Engineer: What is the target?

Analyst: Cold shock-like protein CspA, from a family that binds single-stranded nucleic acids. The site is mostly strands rich in aromatic side chains, with lysines nearby.

Engineer: The target sequence is MTTGVVKWFNLQKGYGFIQRSDKPNNDVFVHISALQEAGIHILNEGDKVSFDLSESKGKISATNLKLLNN

The starting antibody Fv is VH: QVQLVQSGGEVKKPGASVKVSCKASGYTFDDYSISWVRQAPGQGLEWMGWIIVGYGFPNYEQKFQGRVTMTTDTSTGTAYMELRSLTSDDTAVYYCARGGNPSDREGTGSGMEVWGQGTTVTVSS VL: DIQLTQSPDSLAVSLGERATINCKSSQSLYDSQVGKNGLAWYQQKPGQPPKLLIYWASTRASGVPDRFSGSGSGTDFTLTISSLQAEDVAVYYCQQTYSITGTFGGGTKVDIK

In silico complex, binder last:
Amino acid sequence: MTTGVVKWFNLQKGYGFIQRSDKPNNDVFVHISALQEAGIHILNEGDKVSFDLSESKGKISATNLKLLNN
Amino acid sequence: QVQLVQSGGEVKKPGASVKVSCKASGYTFDDYSISWVRQAPGQGLEWMGWIIVGYGFPNYEQKFQGRVTMTTDTSTGTAYMELRSLTSDDTAVYYCARGGNPSDREGTGSGMEVWGQGTTVTVSS
Amino acid sequence: DIQLTQSPDSLAVSLGERATINCKSSQSLYDSQVGKNGLAWYQQKPGQPPKLLIYWASTRASGVPDRFSGSGSGTDFTLTISSLQAEDVAVYYCQQTYSITGTFGGGTKVDIK
């Protein structure tokens, strides 16, 4: 399980990026399907999240997405 | 030099499939998107879909959903578009085009600045 | 789905005169994440792939002469060629870059009168 901060999410395009807390130069792609599976309507810049990493061919996507409120 | 070089023209029979390749060079392939656009003889441009390279999230125009597959091979810097169940209505020039960097908030709205030379696909009995 | 309607279908303009091409969208193309409108303009000459002229409604692409300008917002957009040159004879297309579908307009053919 990894944590990060939403860099941006564009609802019209259906994707965005999360900046990882542990590797800030290795942004993590997030697709709207991950939001739908988590019951999350939208991500806003600055939202704190937890997620699992899914790697394919050196590219990293977020799965099992959860908002970390406070 | 940033360029996209497509595979050669093909003649196919109805019901067959075609797979067009698009070899990228002169830039970091994984940092951009690839779109596919076709143009039937004497007609306008028709957007088919795009893929965010490396993440495996293709997005297809509804009319092609179920008949088209867009993939990439990041080790060779090559994008592919496969169109199945061909009919004569699929006769067209097929272009690949590079969009902006999807990691950039503005990148995907910057249009398609690099185009392949086009691949003519002819479907006839 | 977003529909784009270009007008006119064709026009003829004398050398050195202004050409104006319109593109109307079925819904707003304003992207609040960027603060810009997701609309691009392309030029296509016979036997060639399209060439990007304008993106984000009004930003000229690299190497595009300054006689080409884009304007408009929301649903109504315009490509203007301030002084038509012989090499500007082409078909011009608008494209929405707002959503994931990337829809094109039907094209406008520009000829010299």

Analyst: H: and L: mark its heavy and light chains, each numbered sequentially; unprefixed residues belong to the target. All structures and binding effects here come from computation, not measurement. Each round builds on the best design so far, the incumbent.

Engineer: What do H:Phe57Thr, H:Pro102Ile and L:Asp31Ile do in the first round?

Analyst: Predicted affinity is about unchanged, so the start remains the incumbent. H:Thr57 gives up the phenylalanine's packing on Phe29 and only grazes His31, while L:Ile31 cannot keep the hydrogen bond to Asn10. H:Ile102 retains the packing and backbone hydrogen bond with Tyr15. Gains and losses may cancel.

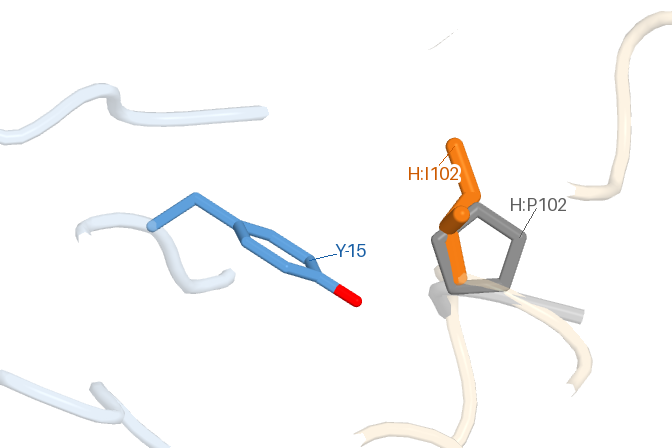
H:Pro102Ile beside Tyr15, with the old side chain gray, the new one orange and target residues blue. Here and below, any dashes link polar atoms that lie close in one sampled model; the text follows the consensus of the predictions, so the two can differ.

Engineer: And H:Met112Leu?

Analyst: Predicted affinity holds steady, and the incumbent stays. Neither hydrophobic side chain at this CDR-H3 position makes lasting contact with the target.

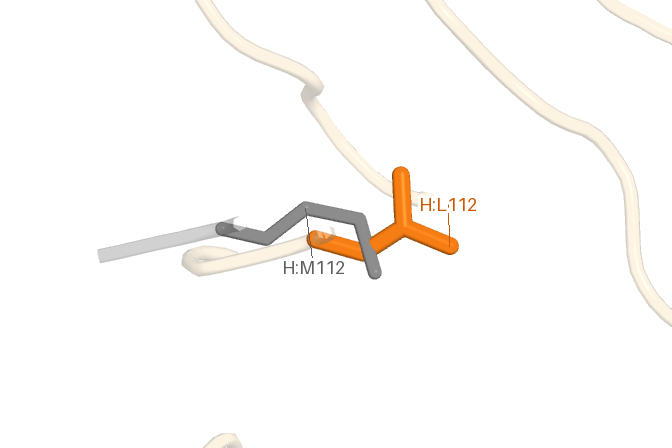
H:Met112Leu, with no target residue near enough to draw.

Engineer: What about L:Ser99Thr, in CDR-L3?

Analyst: It leaves predicted affinity much the same and is not kept. The serine's backbone hydrogen bond to Lys13 gives way to glancing contact with Gln12 and Lys13, so that bond seems dispensable.

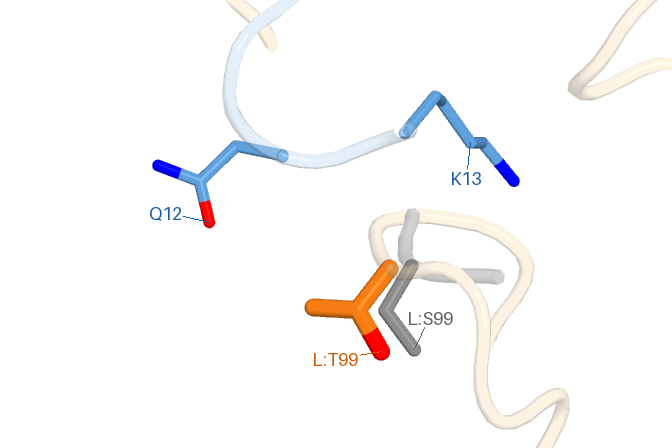
L:Ser99Thr near Gln12 and Lys13.

Engineer: What happens with H:Pro102Val?

Analyst: Predicted affinity increases, making this the incumbent. Valine keeps proline's contacts with Tyr15, while H:Thr108 gains packing on Trp8 and a backbone hydrogen bond to Lys13. Removing proline's ring may let CDR-H3 settle better. Isoleucine might do likewise, but its companion substitutions obscure its effect.

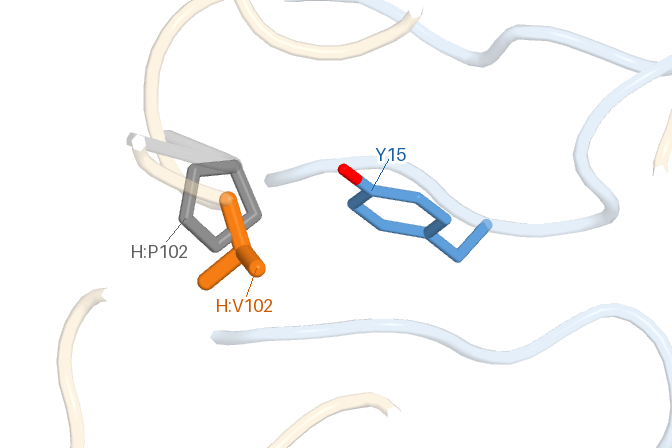
H:Pro102Val beside Tyr15.

Engineer: Next come H:Asp30Tyr, H:Arg105Leu and L:Tyr98Gln.

Analyst: Predicted affinity decreases sharply, and all are dropped. H:Leu105 packs on Trp8 and Asn10 but loses arginine's salt bridge with Glu45 and hydrogen bond to the Lys7 backbone. L:Gln98 trades packing on Gln12 for a hydrogen bond, H:Tyr30 preserves the Lys59 contacts, and H:Thr108 leaves Trp8. Lost charge pairing or packing could contribute, but no substitution is isolated.

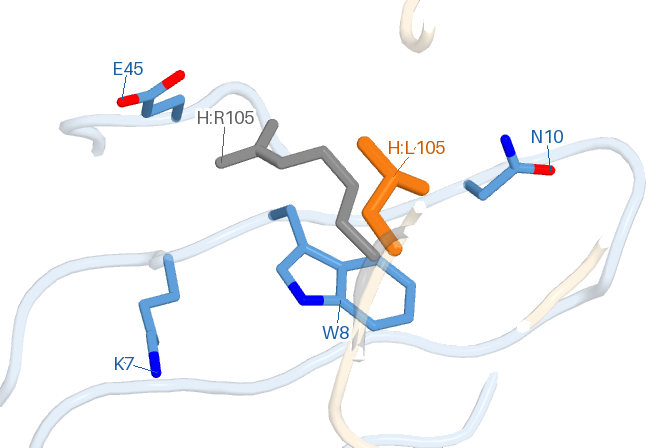
H:Arg105Leu with Lys7, Trp8, Asn10 and Glu45.

Engineer: How does H:Tyr55Asp fare?

Analyst: There is a large decrease in predicted affinity, so tyrosine stays. Aspartate still touches Phe29 and Lys59, but a small charged group is probably a poor replacement for a ring against phenylalanine. The H:Asp31 salt bridge with Lys59 also disappears, as do the contacts of H:Arg105 with Lys7 and H:Thr108 with Trp8.

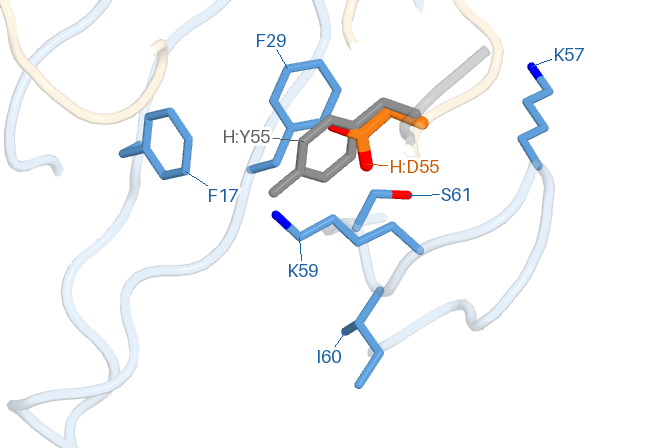
H:Tyr55Asp among Phe17, Phe29, Lys57, Lys59, Ile60 and Ser61.

Engineer: And H:Arg105Lys with H:Thr108Leu?

Analyst: Predicted affinity decreases, and the pair is set aside. H:Lys105 keeps Trp8 but loses Lys7 and Glu45. H:Leu108 still packs on Lys13 and Tyr15, without threonine's Trp8 contact or backbone hydrogen bond to Lys13. Either substitution could be responsible.

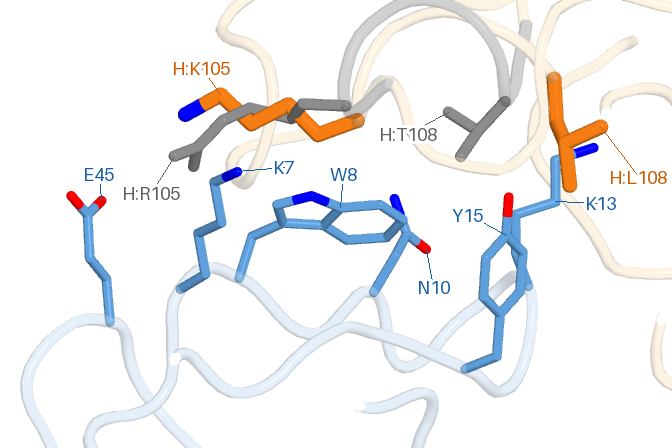
H:Arg105Lys and H:Thr108Leu with Lys7, Trp8, Asn10, Lys13, Tyr15 and Glu45.

Engineer: What does H:Ser103Asn do?

Analyst: Predicted affinity barely moves, so serine remains. Both small polar side chains rest on Phe17, and the amide adds no new contact.

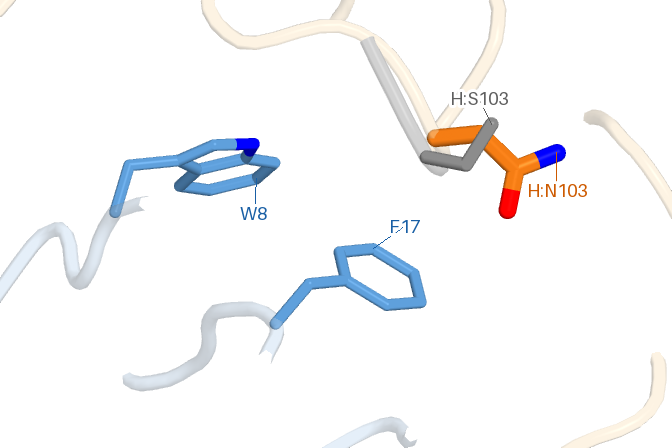
H:Ser103Asn near Trp8 and Phe17.

Engineer: How about H:Gly54Ser, in CDR-H2?

Analyst: It decreases predicted affinity and is discarded. Glycine only brushes Lys59; serine packs against it, while H:Asp30 loses its packing and backbone hydrogen bond there. Even a small side chain may crowd out a better partner.

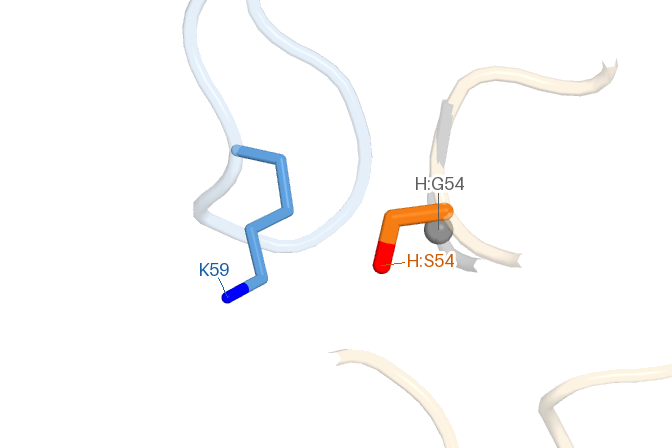
H:Gly54Ser beside Lys59.

Engineer: Now H:Thr108Leu with L:Ile100Leu?

Analyst: Predicted affinity decreases, leaving the incumbent in place. H:Leu108 again lacks the Trp8 contact and Lys13 hydrogen bond. L:Leu100 still packs on Lys13 but loses a backbone-to-backbone hydrogen bond with Gln12. Two decreases sharing H:Thr108Leu cast suspicion on it, though neither tests it alone.

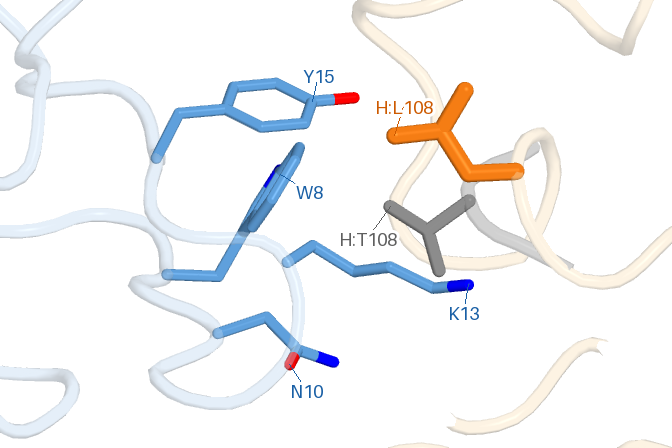
H:Thr108Leu with Trp8, Asn10, Lys13 and Tyr15.

Engineer: What comes of L:Ser99Tyr?

Analyst: Predicted affinity is essentially level, so it is not adopted. Tyrosine keeps the backbone hydrogen bond to Lys13 and adds packing on Gln12. Elsewhere, hydrogen bonds both form and break, perhaps offsetting one another.

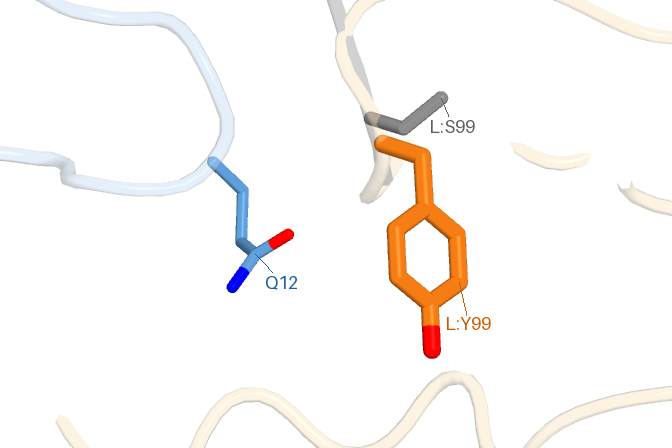
L:Ser99Tyr beside Gln12.

Engineer: And H:Asp30Trp with H:Asp31His, in CDR-H1?

Analyst: Together they decrease predicted affinity, and both aspartates stay. H:Trp30 packs on Lys59 without the former backbone hydrogen bond, and H:His31 loses the salt bridge along with any stable contact. Removing negative charge beside a lysine is a plausible cost.

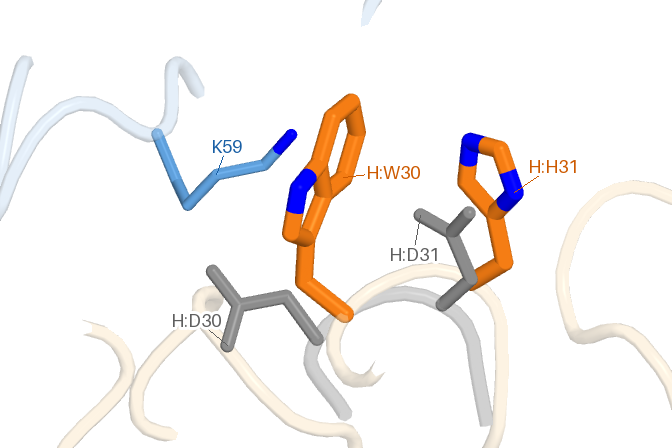
H:Asp30Trp and H:Asp31His near Lys59.

Engineer: What about H:Val102Pro, H:Thr108Tyr and L:Gln33Asn?

Analyst: Predicted affinity decreases, so none carries forward. H:Pro102 keeps the Tyr15 contacts but reverses the earlier favorable substitution. H:Tyr108 gains a hydrogen bond to Asn10 while losing Tyr15 packing and the bond to Lys13. The shorter L:Asn33 no longer packs on Phe9 and Asn10. The reversal alone might explain the result.

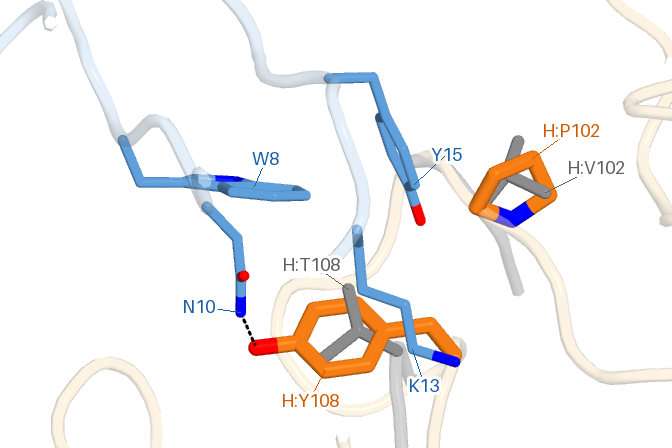
H:Val102Pro and H:Thr108Tyr with Trp8, Asn10, Lys13 and Tyr15.

Engineer: Then H:Gly54Gln, H:Ser103Trp and L:Ser99Leu?

Analyst: Predicted affinity decreases steeply, and the incumbent stands. H:Gln54 packs on Lys59 and makes a backbone hydrogen bond to it, while H:Asp30 and H:Asp31 both lose that lysine, echoing the apparent crowding by serine. H:Trp103 still packs on Phe17, and L:Leu99 keeps the Lys13 bond and adds Gln12 packing. Their separate effects are unknown.

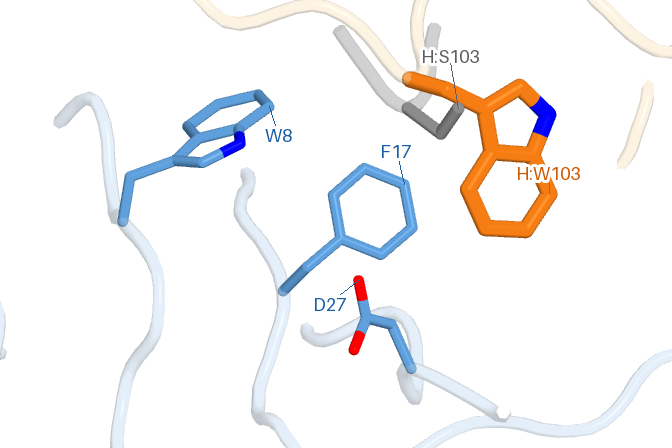
H:Ser103Trp with Trp8, Phe17 and Asp27.

Engineer: How do H:Gly109Leu, L:Ser99Gly and L:Thr101Pro fare?

Analyst: Predicted affinity increases, and all three enter the incumbent. H:109 and L:101 have no lasting target contact before or after, and L:Gly99 loses the Lys13 hydrogen bond. Elsewhere, H:Trp50 gains Lys13 packing, and H:Thr108 shifts its packing from Lys13 to Asn10, hydrogen bonding there as L:Asp31 lets go. Loop reshaping may help, but similar contacts appeared with L:Ser99Tyr without benefit, so they do not fully explain it.

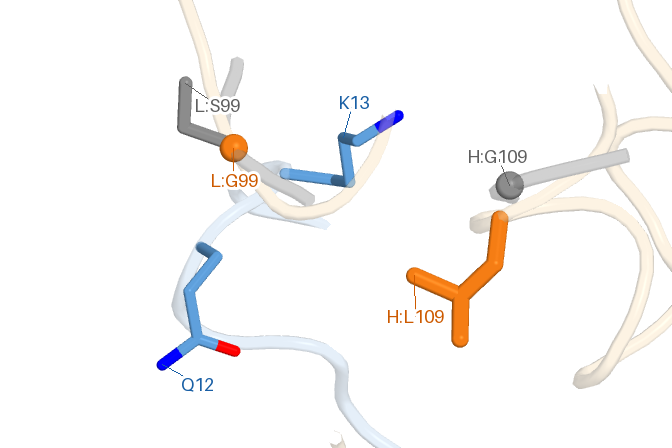
L:Ser99Gly and H:Gly109Leu, with Gln12 and Lys13.

Engineer: And H:Pro58Thr with H:Arg105Lys?

Analyst: The pair increases predicted affinity and becomes the incumbent. Neither residue at H:58 holds the target. H:Lys105 keeps Trp8 but again gives up Lys7 and Glu45, while H:Val102 gains packing on Phe29. A subtle loop adjustment could be involved, though neither substitution can be credited alone. Arginine's polar contacts appear dispensable here.

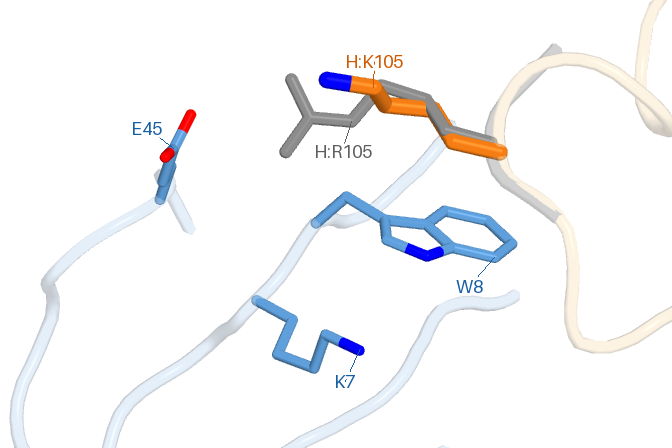
H:Arg105Lys with Lys7, Trp8 and Glu45.

Engineer: Which design is best overall?

Analyst: That last one, carrying H:Pro58Thr, H:Pro102Val, H:Arg105Lys, H:Gly109Leu, L:Ser99Gly and L:Thr101Pro. Its predicted affinity is far above the start's, and its interface is modelled with confidence.

Its sequence is VH: QVQLVQSGGEVKKPGASVKVSCKASGYTFDDYSISWVRQAPGQGLEWMGWIIVGYGFTNYEQKFQGRVTMTTDTSTGTAYMELRSLTSDDTAVYYCARGGNVSDKEGTLSGMEVWGQGTTVTVSS VL: DIQLTQSPDSLAVSLGERATINCKSSQSLYDSQVGKNGLAWYQQKPGQPPKLLIYWASTRASGVPDRFSGSGSGTDFTLTISSLQAEDVAVYYCQQTYGIPGTFGGGTKVDIK

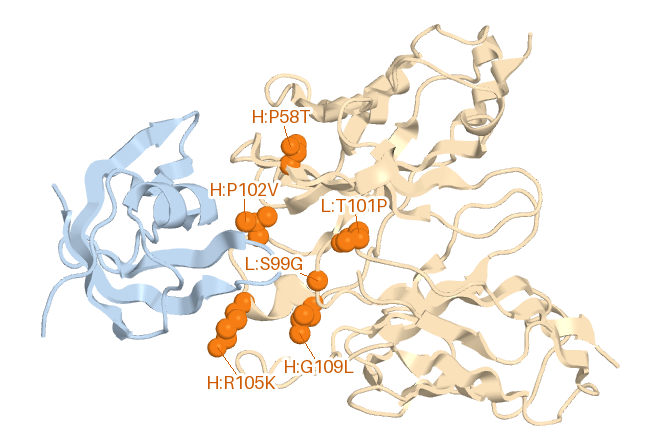
The final complex, with the target pale blue, the binder pale orange and side chains that differ from the start as orange spheres.

Engineer: So what does this target want from a binder?

Analyst: The predictions favor hydrophobic cover over Tyr15, Phe17 and Phe29, supplied by H:Ile52, the aromatic H:Tyr55 and H:Phe57, and valine rather than proline at H:102. Beside Lys59, they favor aspartates at H:30 and H:31, with glycine at H:54 leaving room. Trp8 takes a long, positively charged side chain at H:105, and the small, polar H:Thr108 links Trp8, Asn10, Lys13 and Tyr15. H:Trp50 and L:Ile100 pack on Lys13, and L:Tyr98 on Gln12, while L:99 tolerates varied side chains.

The predictions argue against aspartate at H:55 and a side chain at H:54. Less certainly, because those substitutions came in groups, they disfavor bulk at H:108 and removing the acidic pair that faces Lys59.